The starting design was an antibody Fv directed at a CENP-V/GFA domain-containing protein.

Target: MHVTGSCHCGAIRYEAEADPARVALCHCTDCQILSGSAWRASVRVDAADFRVTGEPRVYVKTAASGTRRGQAFCGECGSGLYAFTPADPRVYAIRLGSVDQRAELPPQSQIWCDSAIPWALDVSSLPASPGQ

Starting design: VH: QVQLQQSGAEVKKPGESLKISCEASGYTFTDHSIGWVRQMPGKGLEWMGIIYLRASNTRYSPPFQGQVTITADRSITTAYLEWSSLKASDTAMYYCARSFNKDSGGGFDPWGQGTLVTVSS VL: DIQMTQSPDSLAVSLGERATINCESSQTVVNVEDDDDALAWYQQKPGQPPKLLISWASKRESGVPDRFSGSGSGTSFTLTISSLQAEDVAVYYCQQYLLTPYTFGQGTRLEIK

Modelled complex:
Amino acid sequence: MHVTGSCHCGAIRYEAEADPARVALCHCTDCQILSGSAWRASVRVDAADFRVTGEPRVYVKTAASGTRRGQAFCGECGSGLYAFTPADPRVYAIRLGSVDQRAELPPQSQIWCDSAIPWALDVSSLPASPGQ
Amino acid sequence: QVQLQQSGAEVKKPGESLKISCEASGYTFTDHSIGWVRQMPGKGLEWMGIIYLRASNTRYSPPFQGQVTITADRSITTAYLEWSSLKASDTAMYYCARSFNKDSGGGFDPWGQGTLVTVSS
Amino acid sequence: DIQMTQSPDSLAVSLGERATINCESSQTVVNVEDDDDALAWYQQKPGQPPKLLISWASKRESGVPDRFSGSGSGTSFTLTISSLQAEDVAVYYCQQYLLTPYTFGQGTRLEIK
């Protein structure tokens, strides 16, 4: 599936081939803090199928495995865009919120559920407004 | 020293209830989940379910959904596995094991010593 | 559910020789966020609980001898014992921990030939 995306201000743009089966939510506390949300959704793409225009900034964190993981974001508007391994950049985890086709890419799984925020697991019972 | 201490062996009859325990020590209890694993005599390992202590939810493998209940008491850092009505086919060794988290390694480590449950008429 | 299939079911290997145990998953066990394989290997000796040997497909746990190594990615994984010792006689299990239920392989019995 061909996808496109950008940061909020448009300074960074990308295109890729995404597999709808490779979309996941992450509940780890790093993802909560880095996204400013209860979870973060990402889709995995191969580096050969990913092209980026513009120059994102990179913050490096350490995963539970010990792997050093680059977190690419737009330095102008702060949008988180993708994660990768700088030492071996063969795959990218693209932040689903920045993907133009995000409505067609529902998460198929969730990980790090040990740190999931309970109220974030079901929002269907919350009072809702159609707009505004 | 991280330890999981399980309750002692049980000999039961079909239809009886049972609650076995897994007491955790040496770490912050809510930082990890606790999983339960069945090993039938001479058989392999079967993942039964897990309790996520921070999120306060449980997940079961389908064969065990509705057959057992996994709970925990945070005040005494203890997880439980409970049957409301035992069957002879519940005869097995039962292990608890501590799950991974983002600050530790992967997989399940450590494991409890096991609780042998024997159900016979 | 992700099924885990080990091969062989049993094997006999001479002391000092190389033992190889394979594990195959019905679907990928790759953690999308960090691109890590959520796969573990355990050793179980008679009357003992399982002992974690390898996590993240290839990360040897503290205190595990360096003759144990894990390899593979995606759906195909291998545990290798480079020079079999007498104390390595056990049943070995792979486990995926990407998605609940966190399923195990059926086990591989390793014996001295």

All structures and binding outcomes described here were computed, and none came from an assay. Binder residues carry the prefix H: (heavy chain) or L: (light chain), target residues carry none, and numbering is sequential along each chain.

The Fv sat with its acidic CDR-L1 against a basic patch. L:Glu33 formed salt bridges with Arg40 and Arg95, L:Asp34 with Lys61, and L:Asp35 with Arg44, while L:Asp36 hydrogen-bonded to Ser65 and Thr67. L:Trp56 and H:Phe100 lay against Trp112, and H:Ser33 and H:Tyr52 met Asp114. Each mutant was built on, and compared with, the best design so far, called the working design.

## Mutant 1

The first swaps were H:Tyr52→Ile/L:Asn31→Asp/L:Glu33→Asp/L:Ala57→Gly. H:Tyr52 had rested on Cys113 and Asp114, L:Asn31 had grazed Ile111 and Trp112, and L:Glu33 had touched Cys26 and Cys31 beside its salt bridges. L:Ala57 had no lasting contact. In this mutant, predicted recognition of the target was better, and it became the working design.

L:Asp31 hydrogen-bonded to Trp112, which L:Tyr97 now also touched. The shorter L:Asp33 kept both salt bridges, and H:Ile52 retained only Asp114. A closer fit around Trp112 may have helped, though no single swap could be credited.

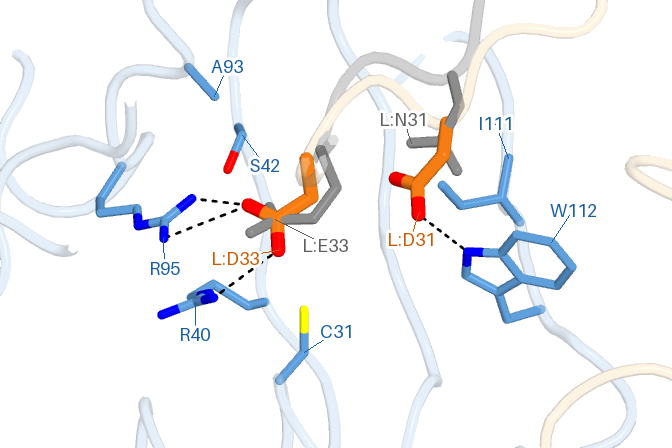
L:Glu33→Asp and L:Asn31→Asp near Arg40, Arg95 and Trp112, with old side chains gray, new ones orange and target residues blue. In every panel, a dashed line is a polar contact in that particular model; the text counts only contacts that most of the models share.

## Mutant 2

Before H:Asn101→Pro/L:Val32→Ile, the CDR-H3 asparagine had brushed Ala64 and the valine had lain on Ala24 and Arg44. The prediction was that the Fv would bind better with these swaps, and both were carried forward.

L:Ile32 covered the strand residues Ser42, Val43 and Arg44, while H:Pro101 skimmed Ser115. H:Ser99 gained a hydrogen bond to Asp114 as H:Gly105 lost one, and H:Ile52 reached Cys113. The extra methyl group may have fitted the strand better, or proline may have steadied CDR-H3.

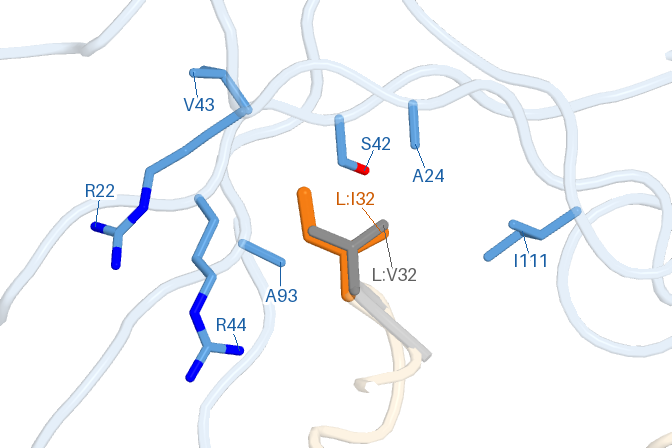
L:Val32→Ile beside Ala24, Ser42, Val43 and Arg44.

## Mutant 3

H:Ser33→Ile/L:Val30→Tyr replaced a CDR-H1 serine hydrogen-bonded to Asp114 and a valine resting on Arg44. Set against the working design, the mutant was far inferior in computed binding.

It could not be placed reliably on the target, so its contacts were unknown. Isoleucine lacks the serine hydroxyl and tyrosine may have crowded Arg44, and either could account for the loss.

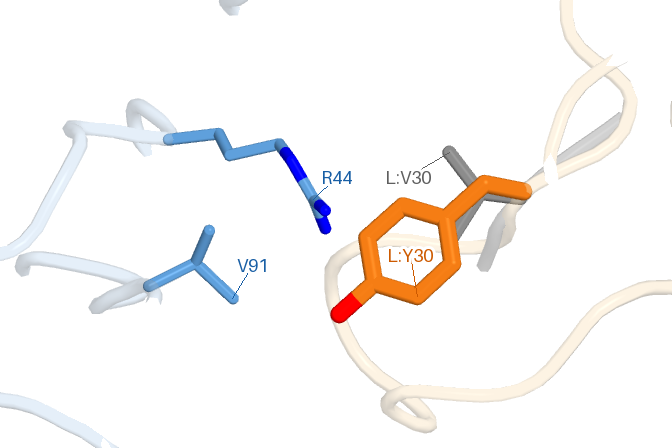
L:Val30→Tyr near Arg44 and Val91, with the mutant laid onto the earlier design's pose.

## Mutant 4

L:Asp35→Glu/L:Asp36→Met altered two CDR-L1 acids, the first paired with Arg44 and the second hydrogen-bonded to Ser65 and Thr67. In silico, the swaps lowered affinity for the target, and neither was kept.

L:Glu35 preserved the salt bridge. L:Met36 lay along Ala63, Ala64 and Ser65 without the hydrogen bonds, suggesting that nonpolar contact was a poor substitute beside these hydroxyl groups.

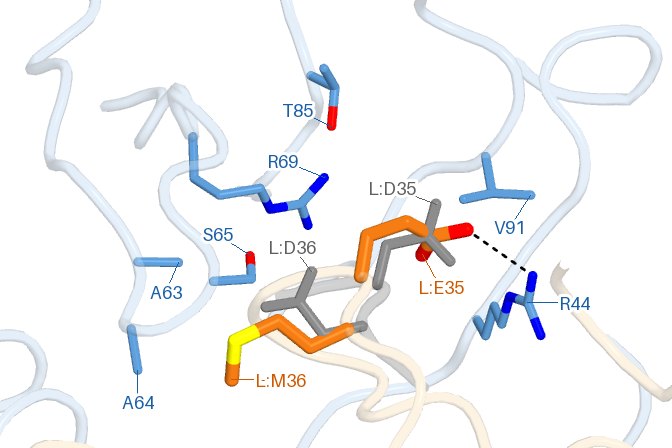
L:Asp35→Glu and L:Asp36→Met with Arg44, Ala63, Ser65 and Arg69.

## Mutant 5

L:Asp36→Glu/L:Tyr97→Arg lengthened the partner of Ser65 and Thr67 and replaced a CDR-L3 ring that lay on Trp112. Modelled recognition of the target was much poorer.

L:Glu36 held Ser65 but lost Thr67. L:Arg97 still touched Trp112 and added a salt bridge to Asp114. That ion pair apparently could not repay the loss of the aromatic ring, the shorter acid's geometry, or both.

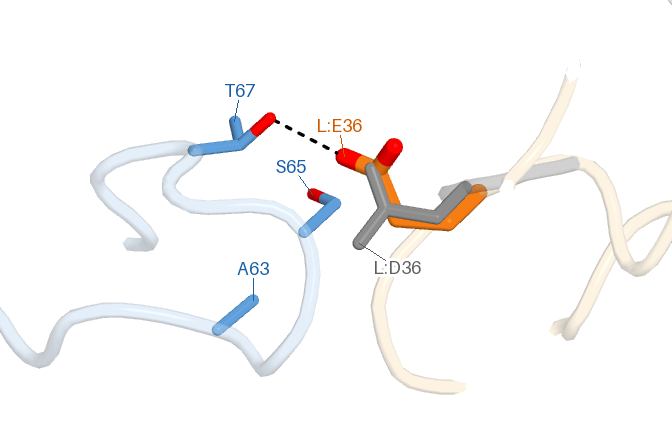
L:Asp36→Glu beside Ala63, Ser65 and Thr67.

## Mutant 6

H:Ile52→Lys/L:Ile32→Lys changed the isoleucines lying, respectively, on Cys113 and Asp114 and on the strand from Ser42 to Arg44. With these swaps, the Fv was expected to bind far worse.

No dependable complex emerged. Both positions had supplied nonpolar packing, where a charge is costly to bury, and L:Lys32 would probably also have been repelled by Arg44.

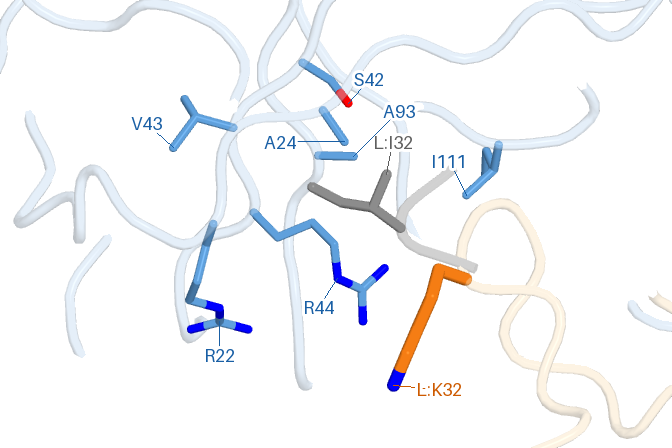
L:Ile32→Lys among Arg22, Ser42, Val43 and Arg44.

## Mutant 7

In H:Gly105→His/L:Lys59→Arg, the glycine had only grazed Ala64, whereas the CDR-L2 lysine had hydrogen-bonded to the Ala64 backbone and leaned on Ser65. Compared with the working design, predicted binding was inferior.

L:Arg59 bonded to the Ser65 backbone instead, and H:His105 added no firm contact. H:Asp103 let go of Thr29 and Asp30, so a disturbed CDR-H3 was as plausible a cause as the shifted hydrogen bond.

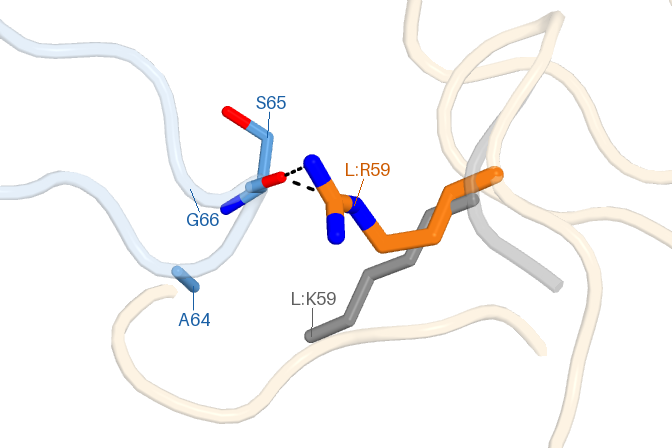
L:Lys59→Arg next to Ala64, Ser65 and Gly66.

## Mutant 8

H:Asp103→His/L:Asp33→Arg exchanged an acid in each chain. H:Asp103 had hydrogen-bonded to Thr29 and the Asp30 backbone, close to the like charge of Asp30. L:Asp33 had paired with Arg95 and hydrogen-bonded to Ser42. The calculations indicated a large fall in affinity.

The mutant found no convincing position on the target. An arginine facing Arg95 would turn attraction into repulsion, a likely cause, although the histidine was not tested alone.

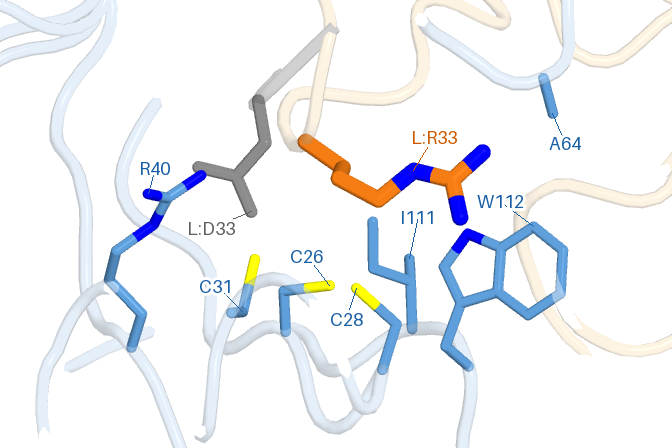
L:Asp33→Arg with Cys26, Cys31, Arg40 and Trp112.

## Mutant 9

H:Ser33→Asn/H:Gly105→Arg enlarged the serine bonded to Asp114 and the glycine bordering Ala64. In this mutant, computed recognition was far poorer.

H:Asn33 scarcely reached Asp114, and H:Arg105 found no stable partner. H:Ser99 also lost its bond to Asp114, and H:Ile52 left Cys113. Together with mutants 3 and 7, this suggested that small residues suited one or both positions.

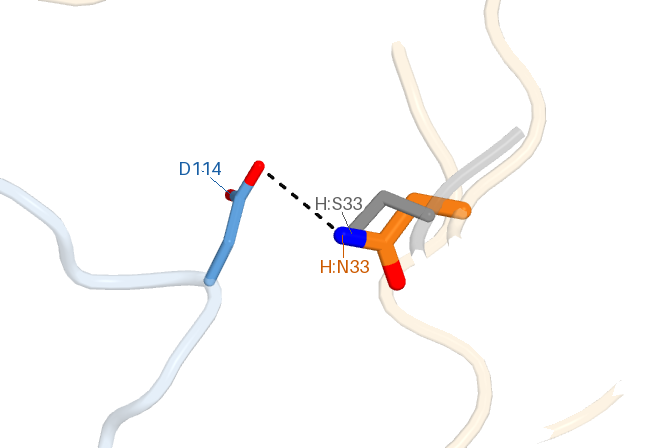
H:Ser33→Asn beside Asp114.

## Mutant 10

H:Ala55→Lys/H:Phe100→Tyr/L:Asp33→Asn/L:Ala38→Ser spanned three loops. H:Ala55 had lightly touched Ala116, Pro118 and Leu121, and H:Phe100 had brushed Asp114. L:Asp33 had bridged to Arg95, and L:Ala38 had sat against Trp112. The resulting Fv was predicted to bind much worse.

Its placement was too uncertain to assign contacts. Asparagine has nearly the shape of aspartate without the charge, so the result fitted a need for an acid facing Arg95, though the other three swaps clouded that inference.

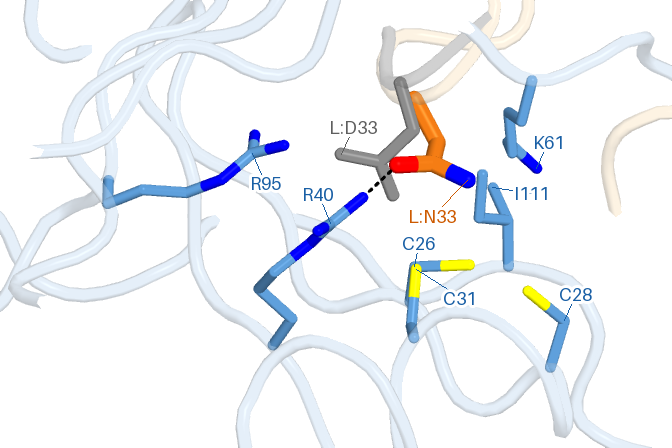
L:Asp33→Asn among Cys26, Cys31, Arg40 and Arg95.

## Mutant 11

L:Ile32→Leu/L:Tyr97→Ile changed the residues covering the Ser42 to Arg44 strand and Trp112, respectively. In silico, affinity dropped sharply.

L:Leu32 touched Arg44 and Ile111 but left Ser42 and Val43, while L:Ile97 made no lasting contact. Both replacements were hydrophobic, so side-chain shape and reach probably mattered as well.

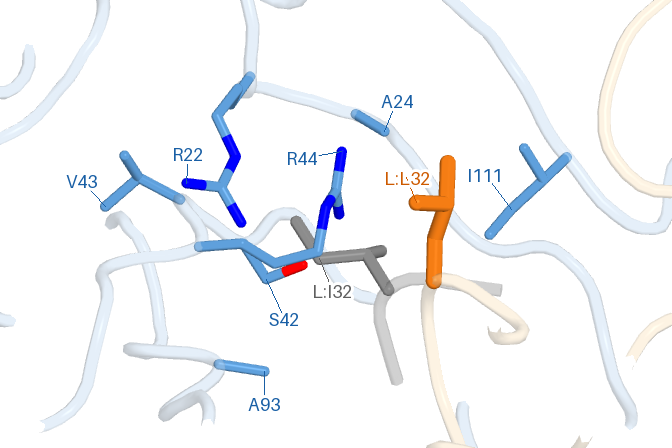
L:Ile32→Leu with Ser42, Val43, Arg44 and Ile111.

## Mutant 12

Before H:Ile52→Phe/L:Tyr102→Glu, the isoleucine had rested on Cys113 and Asp114, and the CDR-L3 tyrosine had just reached Asp114. Predicted recognition was about the same, and the working design stayed in place.

H:Phe52 touched the same residues, L:Glu102 had no steady partner, and some CDR-H3 hydrogen bonds lapsed. The CDR-H2 site seemed to tolerate different nonpolar shapes, unless the two swaps offset each other.

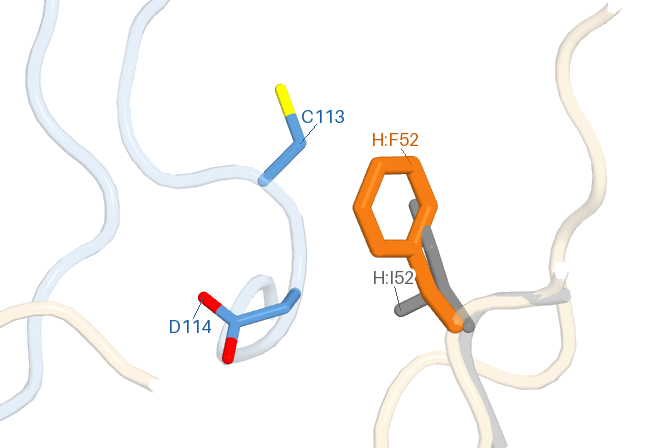
H:Ile52→Phe against Cys113 and Asp114.

## Mutant 13

H:Arg54→Tyr/L:Val30→Tyr replaced an arginine in glancing contact with Thr29, Asp114, Ser115 and Pro118, along with the valine on Arg44. With both swaps made, binding was expected to be far worse.

No trustworthy arrangement was obtained. Mutant 3 shared both L:Tyr30 and this outcome, strengthening the suspicion that the ring did not fit beside Arg44, although it was never introduced alone.

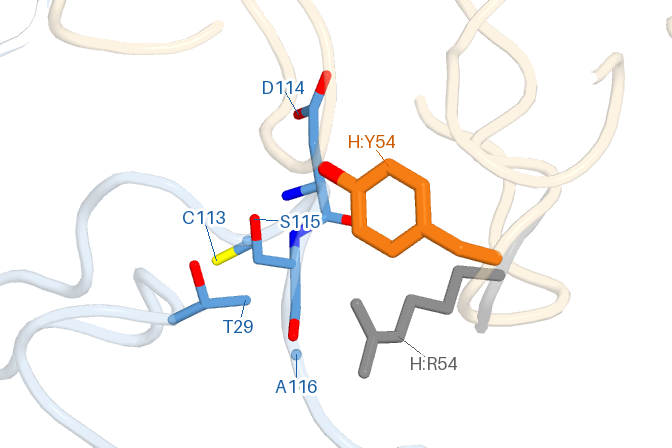
H:Arg54→Tyr near Thr29, Asp114 and Ser115, with the mutant laid onto the earlier design's pose.

## Mutant 14

In H:Ala55→Gln/H:Lys102→Met, the alanine had bordered Ala116, Pro118 and Leu121. The lysine had lain on Cys28 and Trp112, near the like charge of Lys61. Against the working design, modelled binding was greatly inferior.

H:Gln55 hydrogen-bonded to the backbones of Asp114 and Ala116, while H:Met102 moved to Ser115. Lost packing on Cys28, Trp112 and Cys113 may have outweighed both the new bonds and the relief of repulsion.

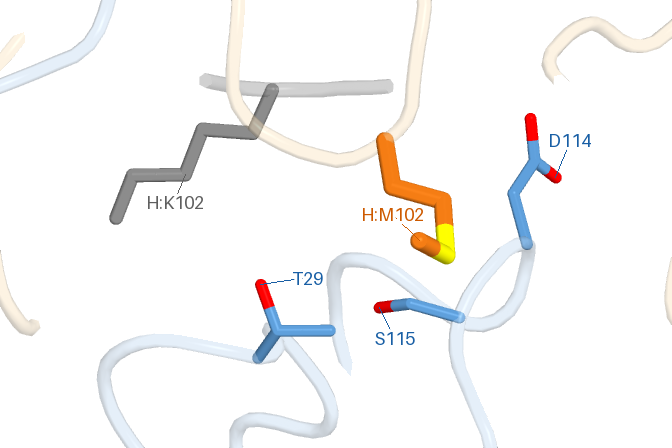
H:Lys102→Met near Thr29, Asp114 and Ser115, with the old binder laid onto the new pose.

## Mutant 15

The next swaps were H:Arg54→Gln/H:Ser99→Ala/L:Val30→Ile/L:Lys59→Met. H:Arg54 had made only light contacts, H:Ser99 had bonded to Asp114, L:Val30 had touched Arg44, and L:Lys59 had bonded to the Ala64 backbone. Together, the swaps lowered computed affinity.

H:Gln54 stayed peripheral and L:Ile30 still met Arg44. H:Ala99 and L:Met59 could not make the old hydrogen bonds, and H:Ser33 lost its own to Asp114. These polar losses may have contributed.

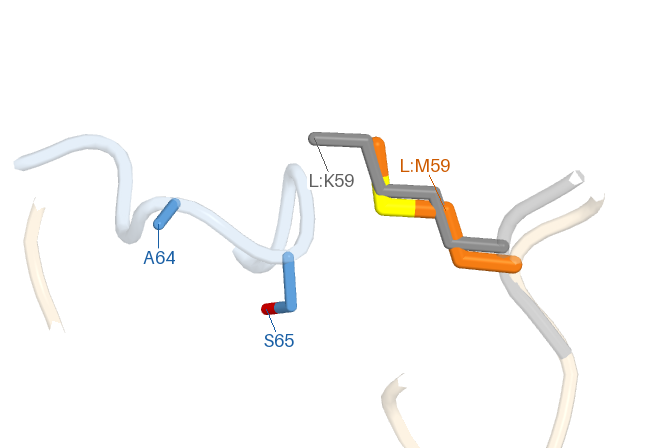
L:Lys59→Met beside Ala64 and Ser65.

## Mutant 16

H:Ile52→Met/H:Arg59→Lys lay within CDR-H2, where the isoleucine had covered Cys113 and Asp114 and the arginine had grazed Gln110 and Cys113. Predicted recognition was better, and this mutant became the working design.

H:Met52 kept both contacts, H:Lys59 had no persistent one, and H:Ala55 settled onto Asp114. Yet H:Ser33 and H:Ser99 lost their hydrogen bonds to Asp114. Flexible methionine may have fitted more closely, but the contacts did not clearly explain the gain.

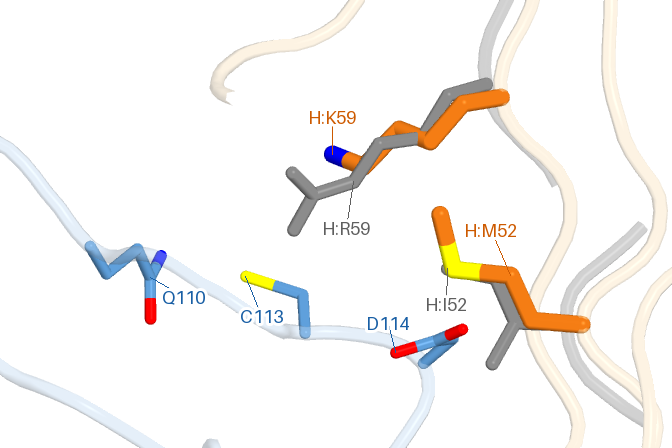
H:Ile52→Met and H:Arg59→Lys with Gln110, Cys113 and Asp114.

## Mutant 17

L:Asp34→Trp/L:Tyr97→Phe replaced the acid paired with Lys61 and removed the hydroxyl from the ring on Trp112. The Fv was predicted to bind worse, and the swaps were not kept.

L:Trp34 spread over a broad patch including Asp30, Leu34, Lys61, Arg69 and Gln71, and L:Phe97 stayed on Trp112. The wider contact probably did not make up for the salt bridge, though the missing hydroxyl could also have counted.

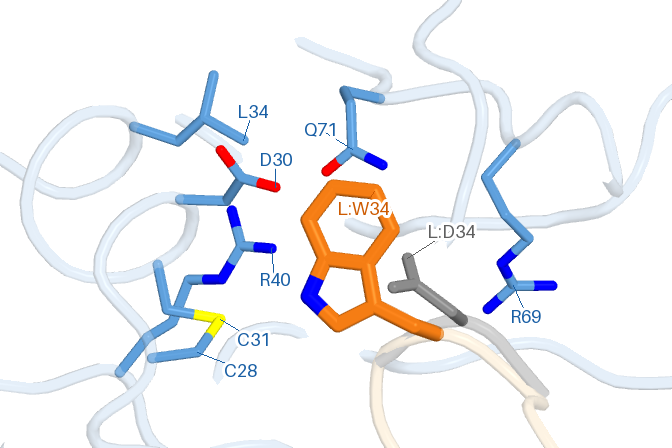
L:Asp34→Trp among Asp30, Cys31, Leu34, Arg69 and Gln71.

## The resulting design

Mutant 16 was the best design overall, with far better predicted binding than the start. It carried H:Tyr52→Met/H:Arg59→Lys/H:Asn101→Pro and L:Asn31→Asp/L:Val32→Ile/L:Glu33→Asp/L:Ala57→Gly, and its interface was modelled with confidence.

Final design: VH: QVQLQQSGAEVKKPGESLKISCEASGYTFTDHSIGWVRQMPGKGLEWMGIIMLRASNTKYSPPFQGQVTITADRSITTAYLEWSSLKASDTAMYYCARSFPKDSGGGFDPWGQGTLVTVSS VL: DIQMTQSPDSLAVSLGERATINCESSQTVVDIDDDDDALAWYQQKPGQPPKLLISWGSKRESGVPDRFSGSGSGTSFTLTISSLQAEDVAVYYCQQYLLTPYTFGQGTRLEIK

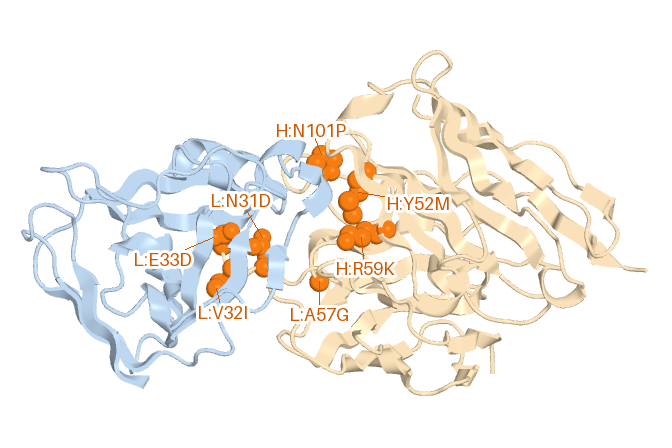
The whole final complex, with the target pale blue, the binder pale orange and side chains that differ from the start as orange spheres.

## What the target favored

The predictions favored an acidic CDR-L1 above all: L:Asp33 facing Arg95, L:Asp34 facing Lys61, an acid at L:35 for Arg44, and the short L:Asp36 for Ser65 and Thr67. Alongside these, they favored the β-branched L:Val30 and L:Ile32 on the Arg44 strand. Trp112 was best surrounded by L:Asp31, L:Ala38, L:Trp56, L:Tyr97 and H:Lys102. Cys113 and Asp114 suited a nonpolar residue at H:52, methionine in the best design, and the Ala64 backbone suited L:Lys59.

Since swaps always came in groups, the cautions remained inferences. The predictions disfavored positive charge at L:32, L:33 or H:52, tyrosine at L:30, larger residues at H:33 and H:105, and loss of the ring at L:97. They also argued against trading the salt bridges and hydrogen bonds of CDR-L1 for more nonpolar contact.